# Reading a minibinder's interface with a peroxiredoxin

The starting design is a helical minibinder of 63 residues that lays its first helix across a thioredoxin-dependent peroxiredoxin from Candidatus Berkelbacteria. All structures and changes in binding described here come from computation, not measurement.

Target sequence: MPIVVGETQHQDKIDLSSFLGDQNVVLYFYPKDNTPGCSLEAKGFNQLISDFEKLQTQVVGVSTDTKVSHTSFCGKYQLNFPLIADSDLRVSKLLGVVGKNGKTAMRATFVIDKKGVVRKIYENVKPAGHAKEVLNFLSSNLF

Starting binder: DFSVRERRGFFAAYLQSIYEIKKAGGKMSREEVERLARRKARENGLSEELFRLLLAEVREYLQ

Here is the predicted structure of the unmutated complex.
Amino acid sequence: MPIVVGETQHQDKIDLSSFLGDQNVVLYFYPKDNTPGCSLEAKGFNQLISDFEKLQTQVVGVSTDTKVSHTSFCGKYQLNFPLIADSDLRVSKLLGVVGKNGKTAMRATFVIDKKGVVRKIYENVKPAGHAKEVLNFLSSNLF
Amino acid sequence: DFSVRERRGFFAAYLQSIYEIKKAGGKMSREEVERLARRKARENGLSEELFRLLLAEVREYLQ
Repeated sequence: MPIVVGETQHQDKIDLSSFLGDQNVVLYFYPKDNTPGCSLEAKGFNQLISDFEKLQTQVVGVSTDTKVSHTSFCGKYQLNFPLIADSDLRVSKLLGVVGKNGKTAMRATFVIDKKGVVRKIYENVKPAGHAKEVLNFLSSNLF
Repeated sequence: DFSVRERRGFFAAYLQSIYEIKKAGGKMSREEVERLARRKARENGLSEELFRLLLAEVREYLQ
């Protein structure tokens, strides 16, 4: 049974349980497509995506934006990882990252290993340098 | 409502339960996942009552 399921910008569905046994997951939440901070954060992960792949790690972004917005955002920055459209706040609520306005996700990141263990949670994330910070954590903490 | 800690404990217990069933080659059913997740959540300090209520919330979203 899926617990985190969402449609990506490619109109397919992603279920985090499908990575269990095969990949770690970096599940990062951000407030809104196309804002300066969120764009910087997404570009940071995208620049390092090959390094995450070498560590058997899937990056997945989550915001309450629509699939259409995610498609545009992904195309603008040529992102090579999926974005979940959490427009009903289901995933954000489950992970306790609904923002103060009740409508968007907070900037937070979960590092989930292949066994489903949450190894690290970043809250109140500063976009600059964050993707490198997460990569360094994974490199230093073999699972 | 539920605290952040309770939500994240539930999430982790549920994922880890799916992993263990996959690893053991067992029958992947909602009932088996939920049974194992309840046990794991209890081990992490989530009460039976809170687990039941949070499970009901999640089931509503999965409809």

The binder's Phe11 sits among target Val4, Leu16, Leu94, Leu95, Ile112 and Val118. Toward one end of the helix, Arg7 and Arg8 hydrogen-bond to the target's backbone; toward the other, Leu15, Ile18 and Tyr19 cover the surface around target Leu20 and Gly116. The third helix touches the edge of the site.

Residues belong to the binder unless marked as the target's. Each design is compared with the parent sequence, the best one so far.

## Arg8Tyr + Phe11Leu + Ala12Tyr

Arg8 forms a salt bridge with target Glu123, Phe11 fills the hydrophobic patch, and Ala12 grazes target Gly116. Would this design be predicted to bind better or worse than the parent sequence?

Far worse, and no reliable pose emerges. Losing the charge, shrinking the central side chain and adding bulk beside it could each contribute.

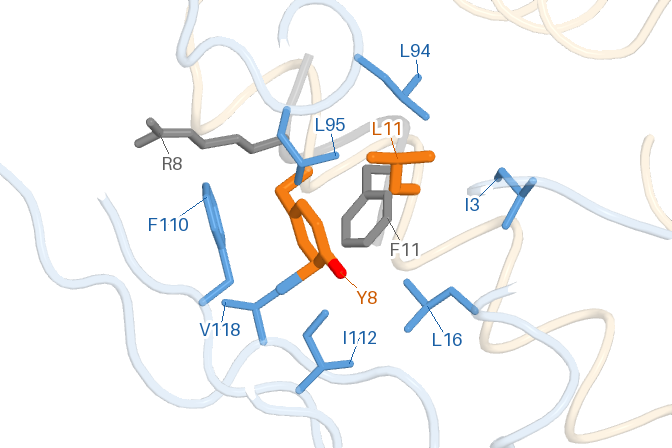
Arg8Tyr and Phe11Leu near target Leu95, Phe110 and Ile112, with old side chains gray, new ones orange and target residues blue. These views use one predicted model apiece and draw its polar contacts as dashes; the description keeps to bonds found in a majority of the models.

## Gly9Ala + Ile18Val + Glu57Tyr

Gly9 has no lasting target contact, Ile18 rests on target Ser17 and Leu20, and Glu57, in the third helix, brushes target Lys93. Do these substitutions improve or worsen predicted binding?

They improve it, and all three carry forward. Val18 still touches target Leu20, while Tyr57 lies against target Arg90 and hydrogen-bonds to its backbone. Ala9 may steady the helix, as alanine usually does in place of glycine, but the credit cannot be divided.

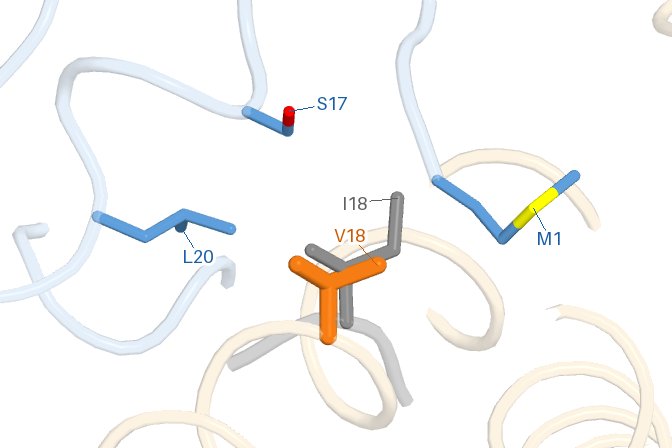
Ile18Val beside target Ser17 and Leu20.

## Val4Leu + Leu62Asn

Val4 touches target Gly96. Leu62 lies against target Ile3, Val4 and Arg90. Is the design likely to gain or lose predicted affinity?

It is expected to lose a great deal. Leu4 keeps its contact, but Asn62 moves to target Met1 and hydrogen-bonds to target Pro2 and Arg90. These polar contacts may be poor compensation for leucine's hydrophobic packing.

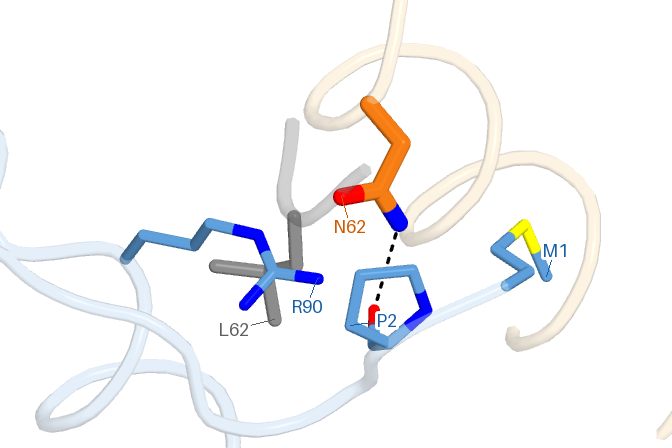
Leu62Asn near target Met1, Pro2 and Arg90, with the old binder laid onto the new pose.

## Leu15Phe + Lys22Met + Tyr61Val

Leu15 meets target Leu16, Leu20 and Gly116, Lys22 hydrogen-bonds to the backbone of target Ser17, and Tyr61 rests on target Arg90. Do the predictions make this worth synthesizing for tighter binding?

No, it is predicted to bind far worse. Phe15 reaches more of the target, but the pose shifts, Met22 loses the hydrogen bond and Val61 loses steady contact. The ring may be too large for its space.

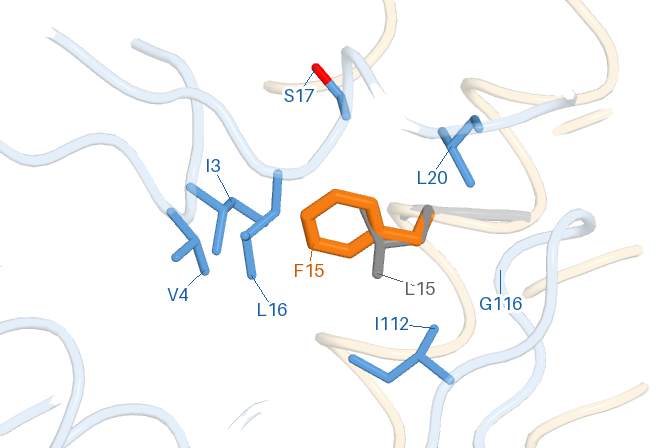
Leu15Phe among target Val4, Leu16, Leu20 and Gly116.

## Arg7Val + Leu62Gln

Arg7 hydrogen-bonds to the backbone of target Lys93 and leans on target Leu94; Leu62 covers target Ile3 and Val4. Weaker or stronger in the model?

Much weaker, by prediction. Val7 retains the packing but its side chain cannot donate a hydrogen bond. Gln62 bonds to the backbone of target Pro2, giving up leucine's contacts. Either loss could matter.

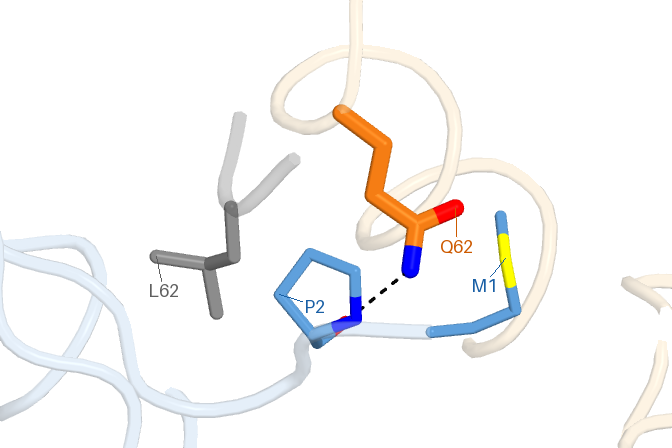
Leu62Gln near target Met1 and Pro2, with the old binder laid onto the new pose.

## Tyr19Met + Leu62His + Gln63Ala

Tyr19 spans target Leu20, Gly21 and Lys115. At the binder's tail, Leu62 covers target Ile3 and Val4, and Gln63 hydrogen-bonds to target Pro2. Is predicted binding better or worse?

Far worse. Met19 misses target Gly21, His62 trades packing for a backbone bond to target Pro2, and Ala63 has no steady contact. Another polar replacement for Leu62 suggests that this position prefers a hydrophobic residue, though it never changes alone.

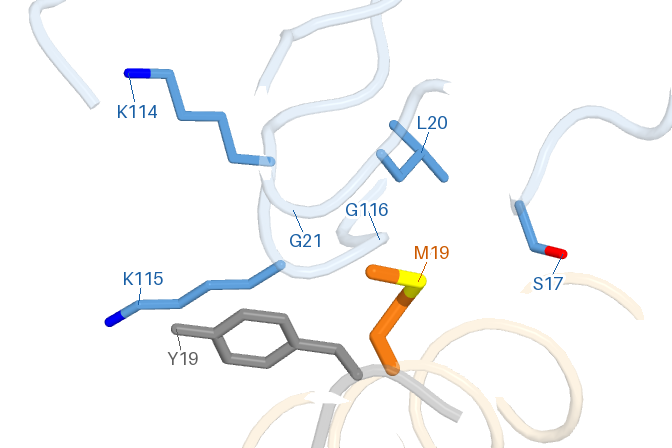
Tyr19Met beside target Leu20, Gly21 and Lys115.

## Phe2Tyr + Ser17Thr

Neither Phe2, in the opening loop, nor Ser17, in the first helix, touches the target consistently. Does the pair improve or worsen modelled binding?

It improves the prediction, and both substitutions join the parent sequence. The new residues also lack steady contacts. Elsewhere, Phe10 gains target Ile3 and Phe11 gains target Val4 while other contacts disappear, which does not clearly explain the gain.

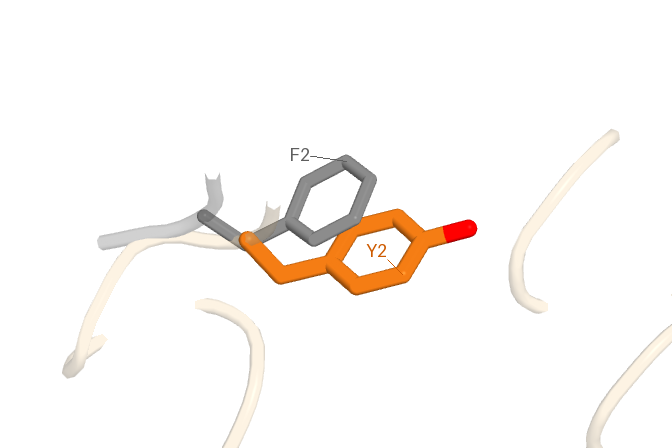
Phe2Tyr, with no target residue close enough to be drawn.

## Leu15Lys + Lys22Arg

Leu15 now rests on target Leu20 and Gly116, and Lys22 bonds to the backbone of target Ser17 and Leu20. Should we expect affinity to rise or fall?

It is predicted to fall sharply, with no dependable pose. Arg22 preserves the charge, so the likelier cause is Lys15, which brings a charge into a nonpolar contact.

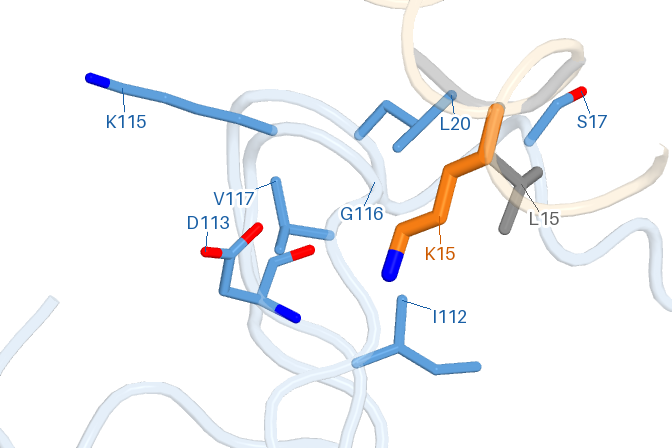
Leu15Lys near target Leu20, Ile112 and Gly116, with the variant laid onto the earlier design's pose.

## Tyr19Met + Glu60Thr

Tyr19 covers target Leu20, Gly21 and Lys115, while Glu60, in the third helix, only skims target Met1. Is this a promising candidate for tighter predicted binding?

No, it is expected to bind worse. Thr60 remains peripheral, Met19 again misses target Gly21, and Val18 and Lys22 lose contact with target Leu20. Tyrosine's broad ring may help seat this end of the helix.

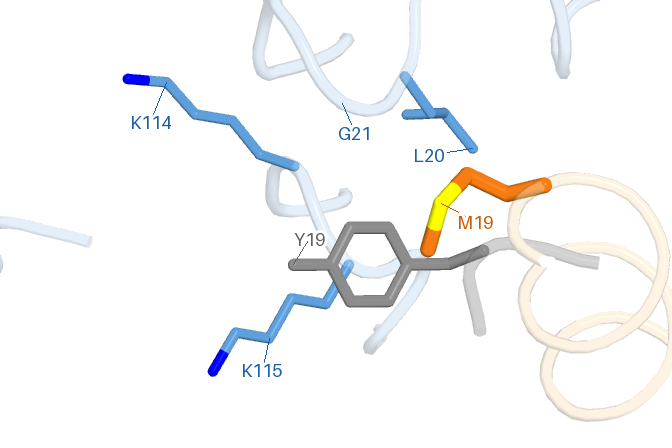
Tyr19Met next to target Leu20, Gly21 and Lys115.

## Val4Leu + Tyr14Met + Tyr61Glu

Val4 touches target Gly96, Tyr14 lies on target Ile3, and Tyr61 now just brushes target Ser17. Is modelled binding weaker or stronger?

Much weaker. Leu4 and Met14 keep the same partners, Glu61 has no steady one, and Phe10 leaves target Ile3. These modest changes hardly account for so large a predicted loss.

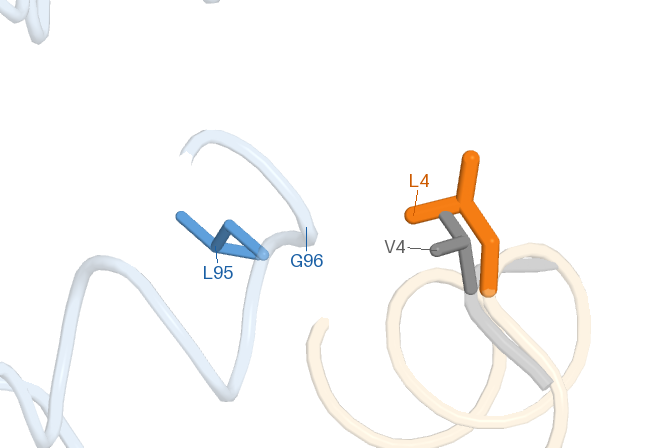
Val4Leu beside target Leu95 and Gly96.

## Ala12Val + Glu60Gln

Ala12 grazes target Gly116 and Val118, and Glu60 skims target Met1. Would the variant be expected to bind better or worse than the parent sequence?

Worse, in the prediction. Val12 presses on target Val118 and Gln60 bonds to the backbone of target Met1, but Gln16 loses target Gly116 and Val117. Extra bulk at position 12 may hold the neighboring helical turn away.

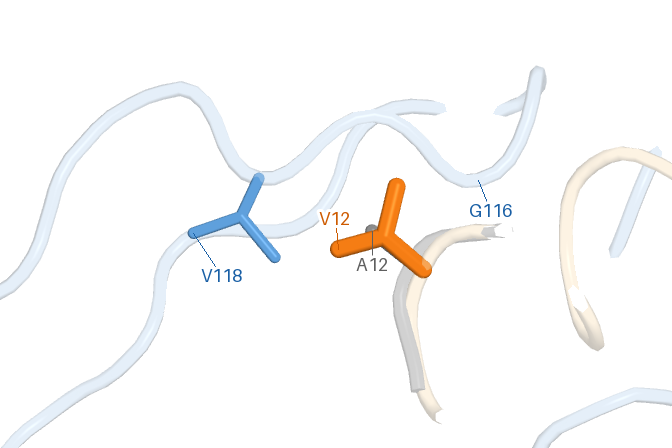
Ala12Val beside target Gly116 and Val118.

## Arg8Glu + Leu15Arg + Glu60Ser

Arg8 pairs with target Glu123 and touches target Leu95 and Phe110. Leu15 rests on target Leu20, and Glu60 skims target Met1. Does this combination improve or worsen predicted binding?

It worsens it greatly, leaving no trustworthy pose. Glu8 would face a like charge, and Arg15 would bring a charge onto nonpolar surface; either could be disruptive.

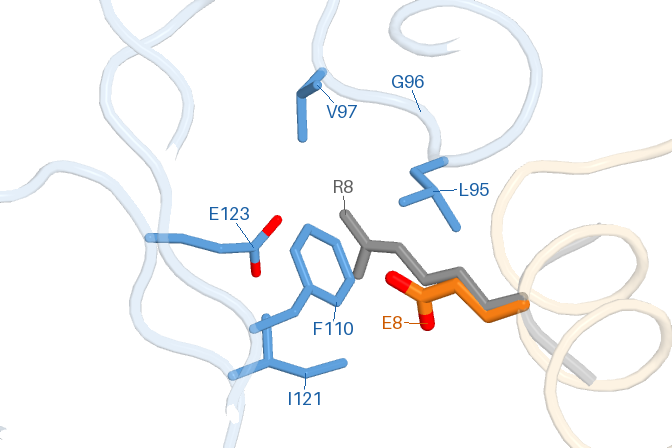
Arg8Glu near target Phe110 and Glu123, with the variant laid onto the earlier design's pose.

## Arg7Gln + Gln16Leu

Arg7 bonds to the backbone of target Lys93 and Leu94, while Gln16 lies over target Gly116 and Val117. Is a gain or a loss of affinity expected?

A large loss is predicted. Gln7 scarcely reaches the target, Leu16 keeps only target Val117, and Leu15 leaves target Leu20. Arginine's length and hydrogen-bond donors probably suit that stretch of backbone.

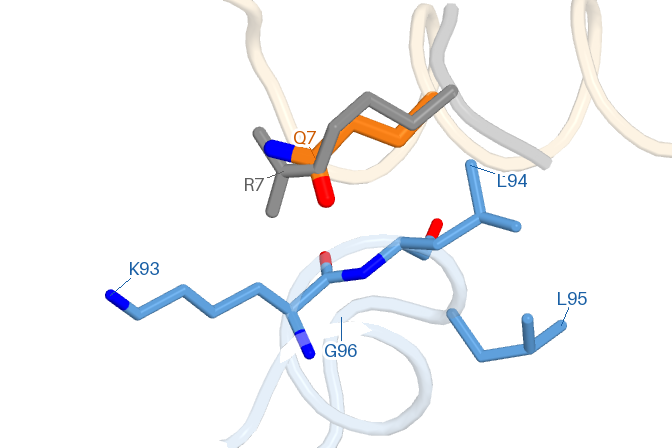
Arg7Gln near target Lys93, Leu94, Leu95 and Gly96.

## Arg8Met + Leu15Gln + Glu60Arg

Arg8 bridges to target Glu123, Leu15 contacts target Leu20 and Gly116, and Glu60 sits at the rim by target Met1. Would the predictions justify making this design for tighter binding?

No, its computed binding is far worse, and its pose is uncertain. Methionine cannot form the salt bridge, and glutamine, though uncharged, may be too polar for position 15.

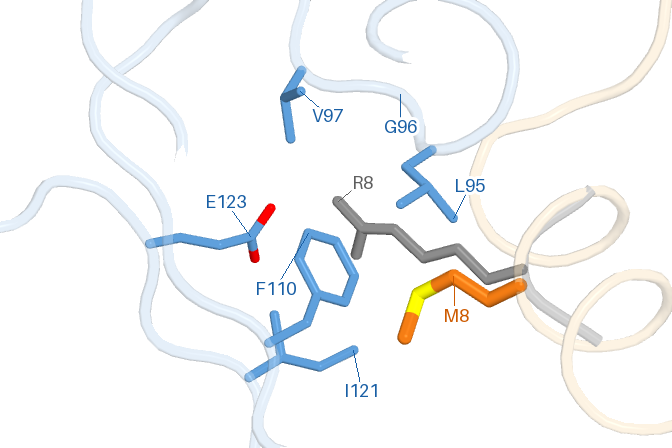
Arg8Met near target Leu95, Phe110 and Glu123, with the variant laid onto the earlier design's pose.

## Arg8Leu + Tyr14Ile

Besides pairing with target Glu123, Arg8 hydrogen-bonds to the backbone of target Leu95. Tyr14 lies on target Ile3. Weaker or stronger, as predicted?

Much weaker. The pose shifts, with Leu8 on target Phe110 and Val118, and Ile14 on target Val4. Hydrophobic packing seems unable to replace arginine's polar bonds, although the missing tyrosine may contribute.

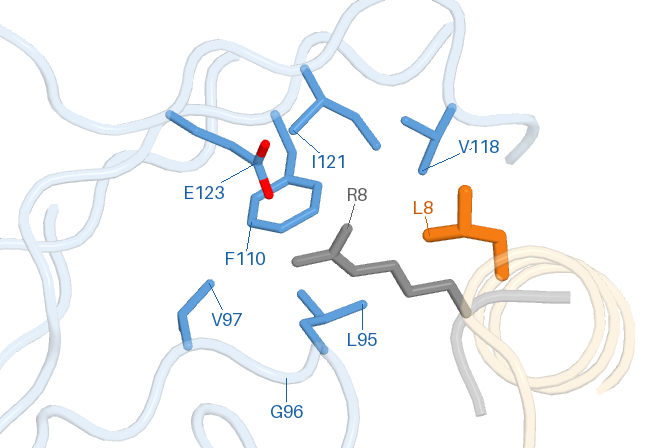
Arg8Leu among target Phe110, Val118 and Glu123.

## Arg7Glu + Arg8His

These arginines bond to the backbone of target Lys93, Leu94 and Leu95, and Arg8 also pairs with target Glu123. Is the variant predicted to bind better or worse?

Far worse. Glu7 bonds to target Gly96 instead. His8 keeps the bond to target Leu95 and touches target Phe110 and Ile121, but the salt bridge is gone. Hydrogen bonding without arginine's charge and reach appears insufficient.

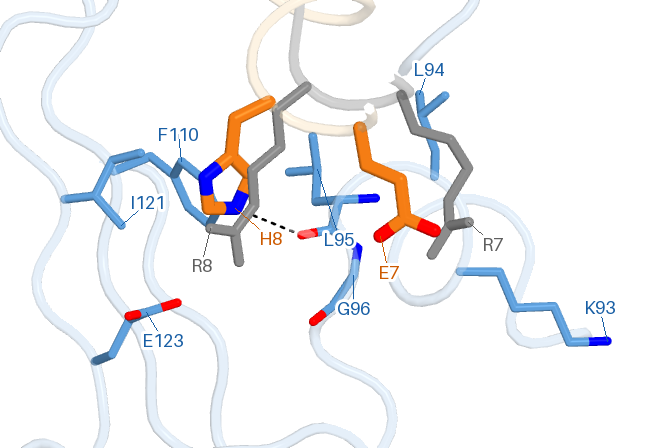
Arg7Glu and Arg8His near target Lys93, Leu95, Phe110 and Glu123.

## Glu60Asp + Tyr61Phe

Glu60 and Tyr61 only brush target Met1 and Ser17, respectively. Do the substitutions improve or worsen predicted binding?

Neither; the prediction looks neutral, and the parent sequence stays. Asp60 touches target Met1 and bonds to its backbone, while Phe61 still brushes target Ser17. Keeping an acid and an aromatic ring at the rim probably disturbs little.

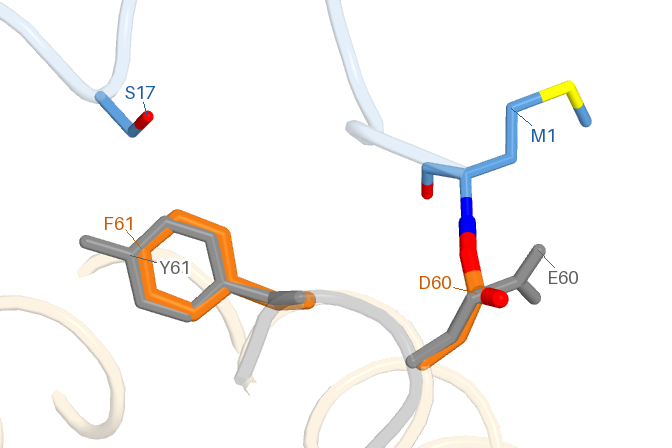
Glu60Asp and Tyr61Phe near target Met1 and Ser17.

## What this target wants from a binder

The best design carries Phe2Tyr + Gly9Ala + Ser17Thr + Ile18Val + Glu57Tyr. It is predicted to bind far better than the start, with a confidently modelled interface.

Final binder: DYSVRERRAFFAAYLQTVYEIKKAGGKMSREEVERLARRKARENGLSEELFRLLLAYVREYLQ

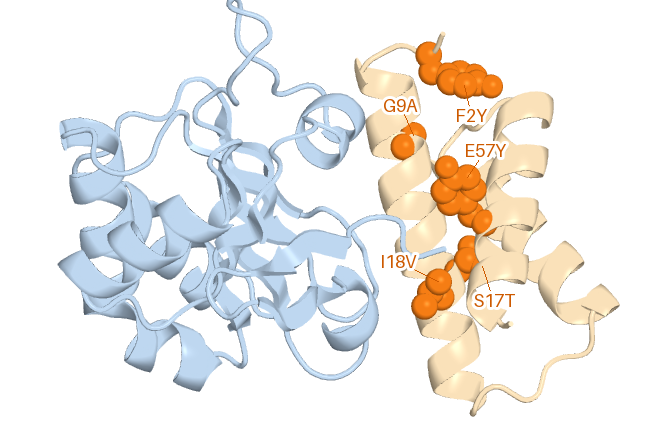
The whole final complex, with the target pale blue, the binder pale orange and side chains that differ from the start as orange spheres.

Because substitutions always come in groups, preferences at single positions are inferences. The predictions favor an interface carried by the first helix, with Arg7 reaching the backbone of target Lys93 and Leu94, and Arg8 bonding to target Leu95 and Glu123. They favor aromatic residues at 10, 11, 14 and 19, with Phe11 in the hydrophobic center, and compact aliphatic ones at 4, 15 and 18. Gln16 covers target Gly116 and Val117, and Lys22 secures the far end through backbone hydrogen bonds.

The predictions disfavor replacing either arginine, placing polar or bulky residues at 15, enlarging Ala12, and making Leu62 polar, although Leu62 is not among the final design's main contacts. Added contacts alone do not ensure better predicted binding: the favored designs keep the core side chains and vary those around them.